Substitutions in a minibinder against a CAP domain-containing protein

The target was a CAP domain-containing protein from Verrucomicrobiota.

Target sequence: MRLWAITFLFLLAGFQASYAGSPRPPAGTGPAVVREMNLARQHPAIYAGYLTEMRGQFQGKNLVLPGRTVLRTHEGVAAVDDAIRFLRQTSPLAPLAFSEGMARAAADHVAEQAGGGFGHRGSGGRDPGERLNRHGIWSGRWGENISYDKSTAREIVIALIIDDGLRARKHRKNIFNPAFGVAGAAVGPHARYRTVCSIDFAGGYFEGTAASRSLLARN

Starting binder sequence: MTERELEELFEEFRRRWNASIEVRREAAREQGLTDEEFDEAARREFREFQAAFDRKREEIRRR

Predicted structure:
């Protein structure tokens, strides 16, 4: 990874941070998910260690954790080993800046899925980019990861990095995409899978203000 | 949102961009960038936002 890519993301974060205000300790699982992704981005070797500890808890394709329901996986330990190999080969990336507006867009999607909805399309047929534009203006490119049935930031991010059953590893690729500079996330209840987490990424994000928020929401 | 409202939002973007640019330049210097490297990156970022506002303008016109 080139120094310019890391510095460029910090420049985008600097603009977003200045707009989003001083560091406000965000409460809740959504902001914790962004911090957890940043641990993996900034310290992939540490994150590989977490997955290495997990390997020994497989029995075939079943993940057997103490005090937890057995989880049947598609690939067993092979997906975990693939993720470990990826993490050990990954150069550290700049942290994603947290955006409250993007977190609100993620929360909108979590809320509209609460009754049992699934996937990236939401109310009015909106895609993630359209949802992001209801709270600000995204720039560059966007991405979205959605996680079901996991409730802690660590569980969510580990699962998305392993990306069991999805050989393209697109959720992992979003987390480690150097083109993204900013993110927001939300977690909430889901009628079918107990929890849903929506994570949105963008190259940059111009945050709506109190004055512009209702205007943007008319999108 | 009308085109007039979008243009007012773009002007707000420009004001906040201009107000932040020197603080961001100083931060870039602390990270080891030359002013030329910062200026190139900032111009690219600004163009990406211009494109974003253009996409939004097109959406409004398709109404």
């Amino acid at each position: 990874m080139r120094l310019w890519a890391i510095t460029f993301l910090f420049l985008l974060a600097g603009f977003q941070a200045s707009y989003a205000g001083s560091p406000r300790p965000p409460a809740g699982t959504g902001p914790a998910v962004v911090r957890e992704m940043n641990l993996a981005r900034q310290h992939p070797a540490i994150y590989a260690g977490y997955l290495t500890e997990m390997r020994g808890q497989f029995q075939g394709k079943n993940l057997v954790l103490p005090g937890r329901t057995v989880l049947r996986t598609h690939e067993g330990v092979a997906a975990v080993d693939d993720a470990i190999r990826f993490l050990r080969q990954t150069s550290p990336l700049a942290p994603l800046a947290f955006s409250e507006g993007m977190a609100r867009a993620a929360a909108d999607h979590v809320a509209e899925q609460a009754g049992g909805g699934f996937g990236h399309r939401g109310s009015g047929g909106r895609d993630p980019g359209e949802r992001l534009n209801r709270h600000g203006i995204w720039s560059g490119r966007w991405g979205e990861n959605i996680s079901y049935d996991k409730s802690t930031a660590r569980e969510i991010v580990i699962a998305l990095i392993i990306d069991d059953g999805l050989r393209a590893r697109k959720h992992r690729k979003n987390i480690f995409n150097p083109a993204f500079g900013v993110a927001g996330a939300a977690v909430g209840p889901h009628a079918r899978y107990r929890t849903v987490c929506s994570i949105d990424f963008a190259g940059g994000y111009f945050e709506g203000t109190a004055a512009s928020r209702s205007l943007l929401a008319r999108n | 949102m009308t085109e007039r409202e979008l243009e007012e939002l773009f002007e707000e973007f420009r004001r906040r961009w201009n107000a932040s640019i020197e603080v961001r330049r100083e931060a870039a210097r602390e990270q080891g960038l030359t002013d030329e490297e910062f200026d190139e990156a900032a111009r690219r970022e600004f163009r990406e936002f211009q494109a974003a506002f253009d996409r939004k303008r097109e959406e409004i016109r398709r109404r």

All structures and binding effects described here were predicted by computation, and none is an experimental finding.

The first round changed E to A at position 45 and F to V at position 49, both in the binder's second helix, and predicted binding regressed from the starting design, which remained the incumbent. F49 had lain against target strand residues S139, G204, Y205 and F206, whereas valine only grazed S139. Position 45 was marginal before and after. The binder shifted, its E12 gaining contacts around target G208 while its F53 left target F206. Valine was probably too short to replace the ring.

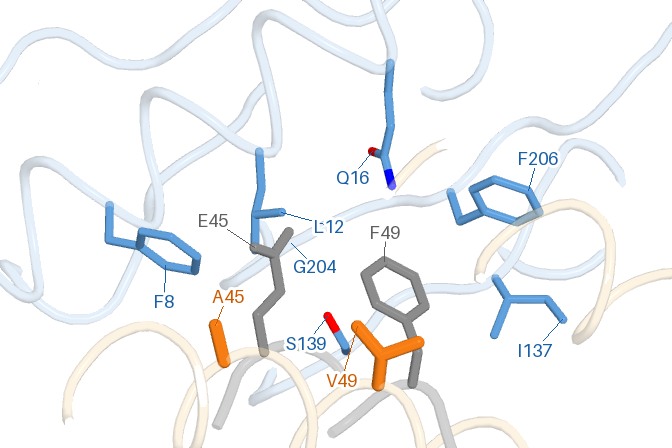
F to V at position 49 and E to A at position 45 near target S139, G204 and F206, with old side chains gray, new ones orange and target residues blue. Each close-up shows one of several predicted models, with close polar atoms joined by dashes; the description keeps to bonds found in a majority of the models.

With E to F at position 5 and R to F at position 16, in the first helix, predicted affinity decreased. Binder F5 met target S212, L215 and L216 but gave up the glutamate's salt bridge to R218. Binder F16 kept target F206 while losing Y19 and a hydrogen bond to the E207 backbone. The binder moved and F53 again left target F206, suggesting that the new rings disturbed existing packing.

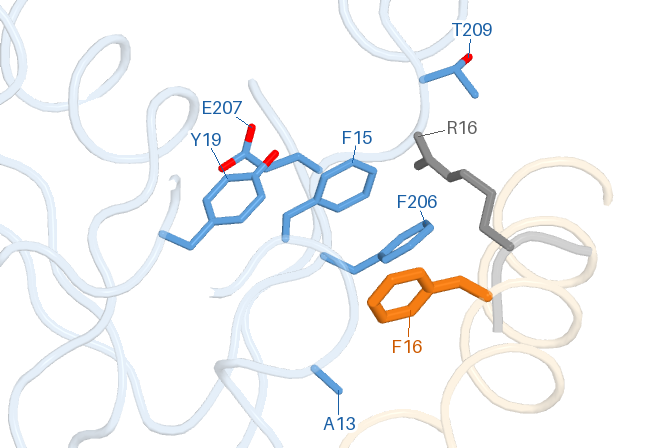
R to F at position 16, with target Y19, F206 and E207.

The next variant carried E to R at position 12, W to Y at position 17 and R to L at position 44, and its computed affinity declined sharply. No reliable bound arrangement emerged. In the incumbent, W17 had rested on target F15, E12 had brushed target F206, and R44 had no lasting contact. The smaller ring or the reversed charge may have mattered, but the effects could not be separated.

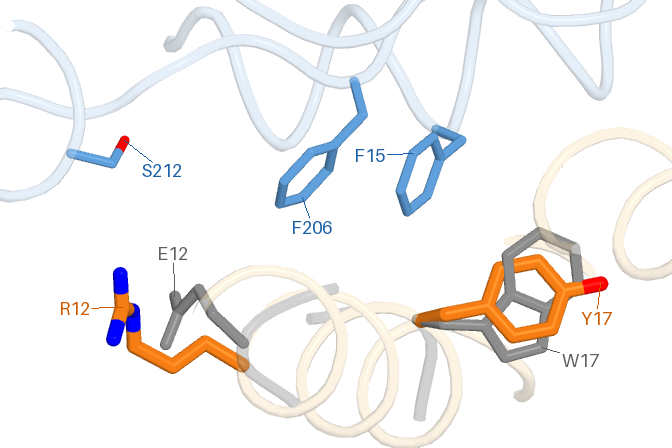
W to Y at position 17 and E to R at position 12, laid onto the incumbent's pose near target F15 and F206.

For E to K at position 37 and F to N at position 49, predicted binding moved steeply downward. The binder could not be placed with confidence. E37 had no stable target contact, so the likelier cause was the exchange of a broad ring for a small amide, poorly suited to covering target G204, Y205 and F206.

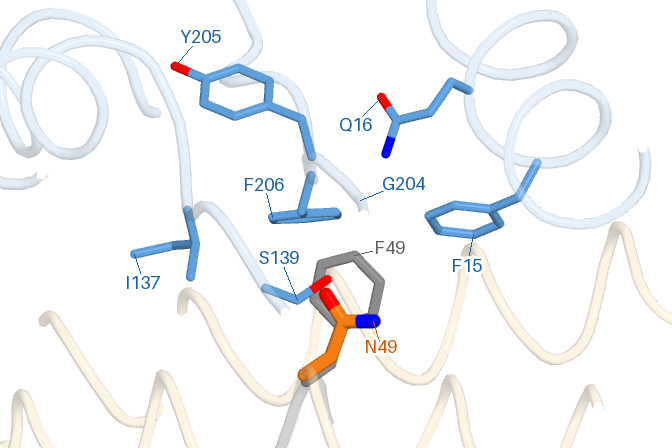
F to N at position 49, laid onto the incumbent's pose near target S139, G204, Y205 and F206.

Changing E to D at position 45 and F to V at position 49 brought a large predicted regression, with no dependable complex. This variant differed from that of the first round only in having aspartate rather than alanine at 45. Aspartate favors helices less than alanine and may have compounded the loss of F49, although no contacts were available to confirm this.

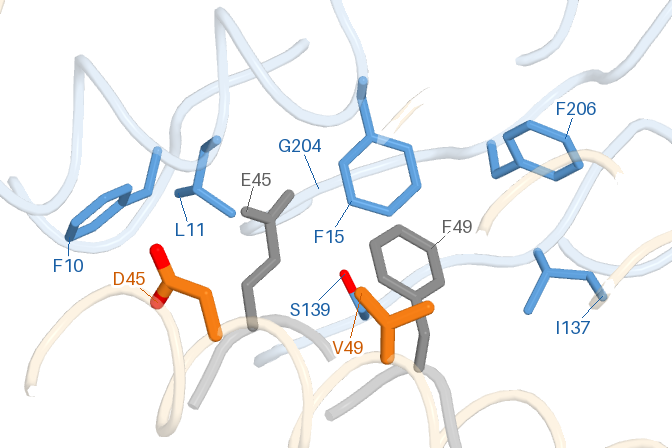
F to V at position 49 and E to D at position 45, with target L11, F15, S139 and F206.

After E to N at position 48, F to R at position 49 and R to E at position 55, predicted affinity fell greatly. The binding geometry was left uncertain. Binder E48 had only skimmed target S139 and G140, but R55 had leaned on target W138. Reversing that charge while placing a flexible, charged side chain in the site of F49 plausibly undermined the second helix's hold on the strands.

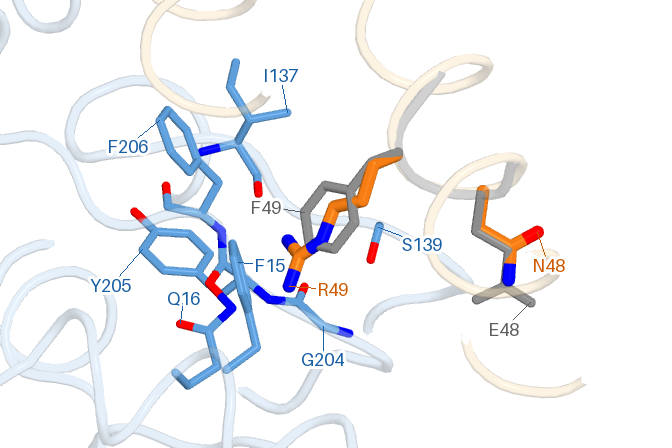
F to R at position 49 and E to N at position 48, laid onto the incumbent's pose near target S139, Y205 and F206.

In silico, a variant with F to M at position 38, E to Y at position 45 and F to Y at position 49 was about on par with the incumbent, which was retained. Binder Y49 preserved the phenylalanine's contacts and added a hydrogen bond to the backbone of target Y205. Neither M38 nor Y45 engaged the target steadily. An aromatic ring thus appeared to be what position 49 needed, and the extra bond came with no evident net gain.

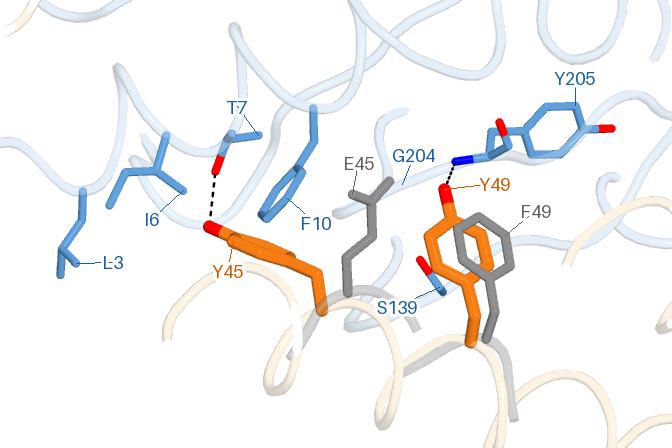
F to Y at position 49 and E to Y at position 45, with target F10, S139, G204 and Y205.

The direction of predicted binding was downward for F to Y at position 38 with E to T at position 48. Position 38 had no persistent contact with either ring, and threonine lost the glutamate's faint touch on target S139 and G140. The binder shifted, but these small contact changes did not explain the decline.

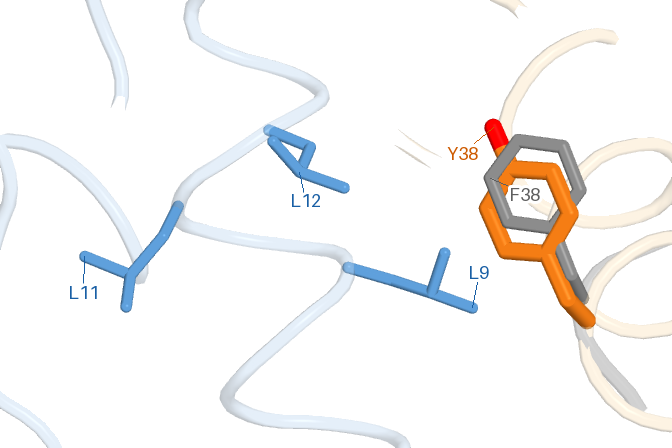
F to Y at position 38, with target L9, L11 and L12.

Substituting M to V at position 1 and E to F at position 5 was a predicted step back from the incumbent. At the binder's N-terminus, V1 kept target L216, lost L215 and formed a backbone hydrogen bond with N219. Binder F5 again traded the salt bridge with target R218 for contacts with S212 and L216, and the binder settled differently. A bulky ring may have fitted poorly against this target helix, though it was never tested alone.

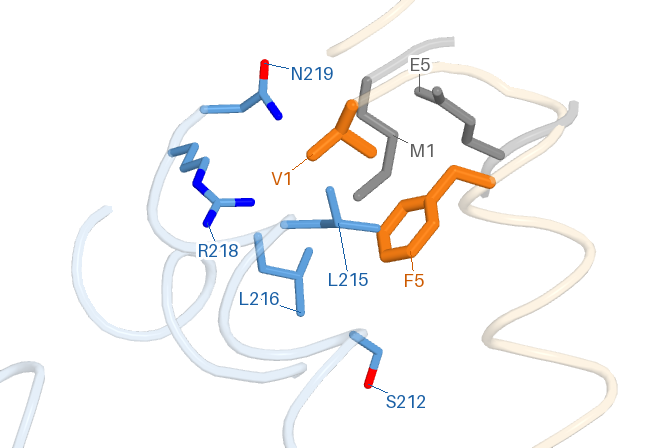
M to V at position 1 and E to F at position 5, with target L215, L216, R218 and N219.

As a result of E to W at position 5 and R to H at position 16, modelled affinity decreased. Binder W5 lay against target L215, L216 and N219, while M1 lost both leucines, as though displaced by the indole. Binder H16 touched target F15 and F206 but not Y19 or the E207 backbone, and F53 once more lost target F206. Aromatic residues at 5 and 16 again seemed to disrupt packing elsewhere.

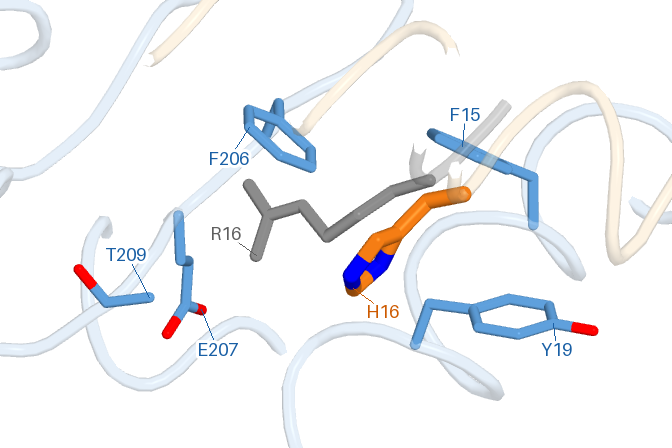
R to H at position 16, with target F15, Y19, F206 and E207.

A variant combining M to W at position 1, A to P at position 28 and F to W at position 53 had far lower computed affinity than the incumbent. It yielded no trustworthy placement. M1 had contacted target L215 and L216, and F53 target I137 and F206, so tryptophan could have crowded either site. A28 lay away from the interface, but proline could have broken the first helix.

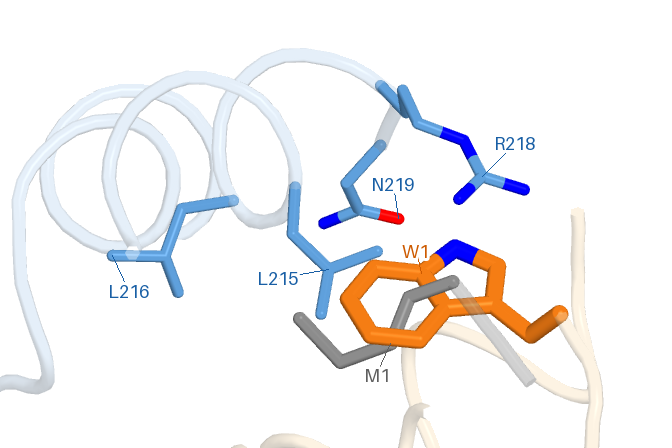
M to W at position 1, with target L215, L216, R218 and N219.

With R to Q at position 16 and R to K at position 24, predicted binding moved upward, and the variant became the incumbent. Binder Q16 retained only target F206, and K24 contacted target L12 where arginine had met F15. The binder repositioned, bringing its E12 against target T209, A27 against target L11 and F38 against target F8. The arginine's hydrogen bond to target E207 was therefore dispensable here. The gain may have come from the new seating, but neither substitution could be credited alone.

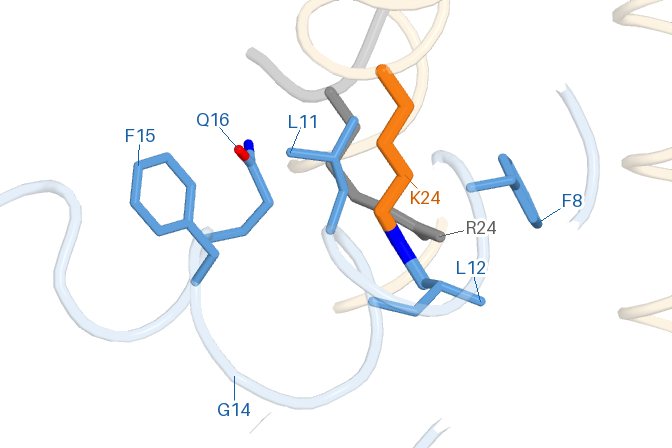
R to K at position 24, with target L11, L12 and F15.

Introducing L to Y at position 9, V to Q at position 23 and Q to H at position 31 produced a large predicted regression from this incumbent. Binder Y9 kept the leucine's partners, target I137, F206 and L216, reached further along the adjoining loop, and hydrogen-bonded to the F206 and E207 backbones. However, H31 lost the glutamine's contact with target T7, and position 23 remained unengaged. The binder shifted away from target F8 and L11, so the larger ring may have been accommodated at the expense of distant contacts.

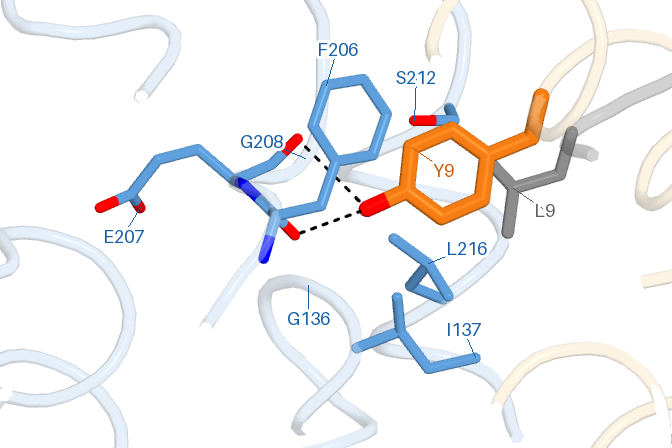
L to Y at position 9, with target I137, F206, E207 and L216.

Following E to A at position 30, T to S at position 34 and A to G at position 52, predicted affinity increased, and these substitutions were carried forward into a new incumbent. Positions 30 and 34, in the first helix and the connecting loop, had no steady contacts before or after. Binder A52 had rested on target S139, whereas glycine lightly touched I137 and W138. The binder moved, and its K56 and E59 formed hydrogen bonds with target N133. Removing the methyl group may have let the second helix settle closer, although that substitution was not isolated.

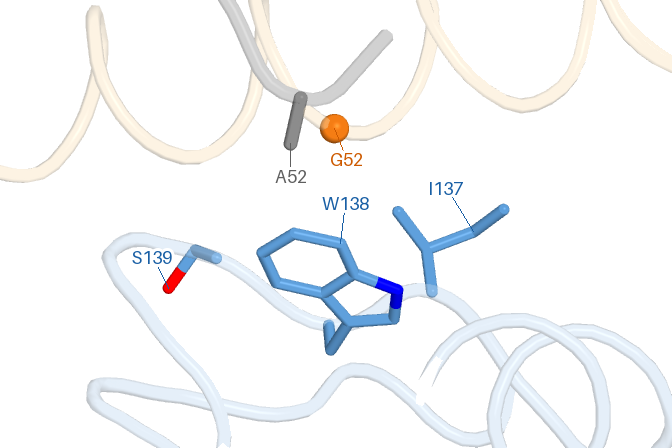
A to G at position 52, with target I137, W138 and S139.

The variant with R to K at position 14 and V to A at position 23 was computed to bind about as well as the incumbent, and was not adopted. Neither first-helix position held the target before or after, consistent with conservative changes being tolerated away from the interface.

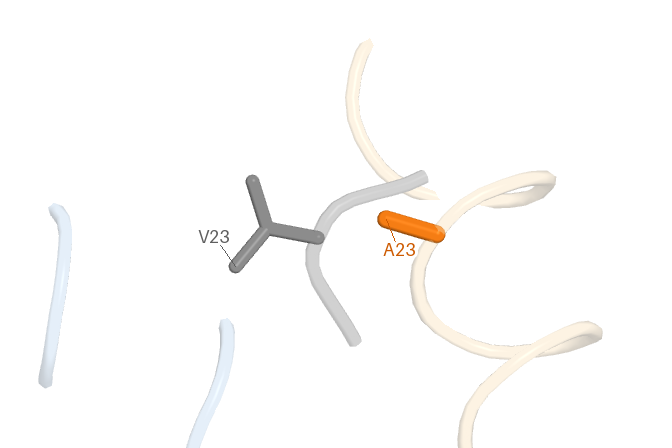
V to A at position 23, with no target residue near enough to be drawn.

For F to H at position 13, E to S at position 37 and E to D at position 59, the predicted direction was sharply downward. No credible complex was obtained. In the incumbent, F13 lay against target F206, E37 formed a salt bridge with target R2, and E59 hydrogen-bonded to target N133. A more polar ring, a lost charge and a shorter reach could each have weakened one of these interactions.

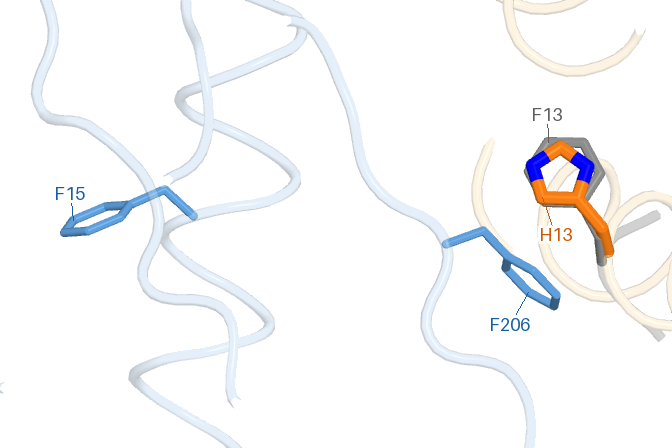
F to H at position 13, with target F15 and F206.

Changing L to R at position 6, L to Y at position 9 and A to V at position 28 gave a predicted regression. Binder R6 lost the leucine's slight contact with target I137, and position 28 stayed clear of the target. Binder Y9 again bonded to the backbones of target F206 and E207, and E5 regained its salt bridge with target R218, but K56 no longer packed against target N133. As before, tyrosine's added contacts accompanied a poorer result, suggesting that leucine was the better fit.

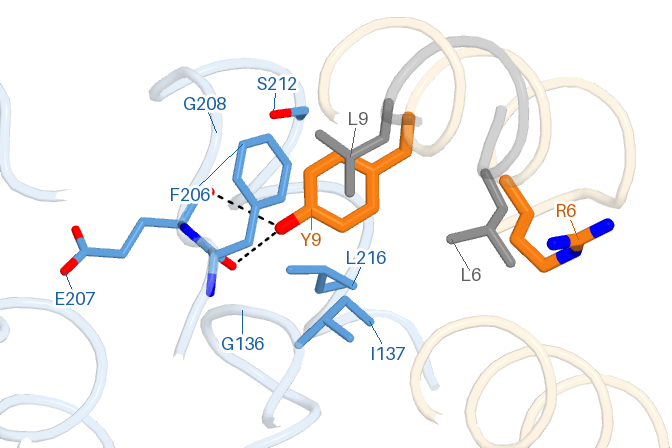
L to Y at position 9 and L to R at position 6, with target I137, F206, E207 and L216.

The best design overall was the incumbent from the fourteenth round, with a confidently modelled interface and far better predicted binding than the start. It carried R to Q at position 16, R to K at position 24, E to A at position 30, T to S at position 34 and A to G at position 52.

Final binder sequence: MTERELEELFEEFRRQWNASIEVKREAARAQGLSDEEFDEAARREFREFQAGFDRKREEIRRR

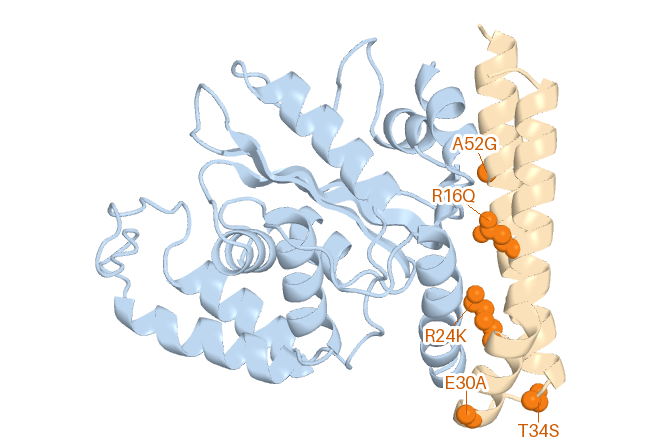
The whole final complex, with the target pale blue, the binder pale orange and the side chains that differ from the start as orange spheres.

Taken together, the predictions favored a hydrophobic cluster around target F206, supplied by binder L9, F13, F49 and F53, with Q16 alongside and F53 also covering target I137. The clearest preference was for an aromatic ring at 49, where tyrosine was tolerated and every variant with valine, asparagine or arginine fared worse. At the edges, the favored design set M1 and E5 against the target helix bearing L215, kept glycine at 52, and used long polar side chains: E37 to target R2, E48 to the G140 backbone, R55 to W138, K56 and E59 to N133, and R63 to N219.

The predictions disfavored variants with aromatic residues at binder positions 5, 9 or 16, tryptophan at 1 or 53, histidine at 13, or proline within the first helix. Because substitutions always came in groups, these preferences remained inferences. Added contacts alone did not ensure better predicted binding, and both gains came from combinations of smaller side chains that left the hydrophobic cluster in place as the binder repositioned.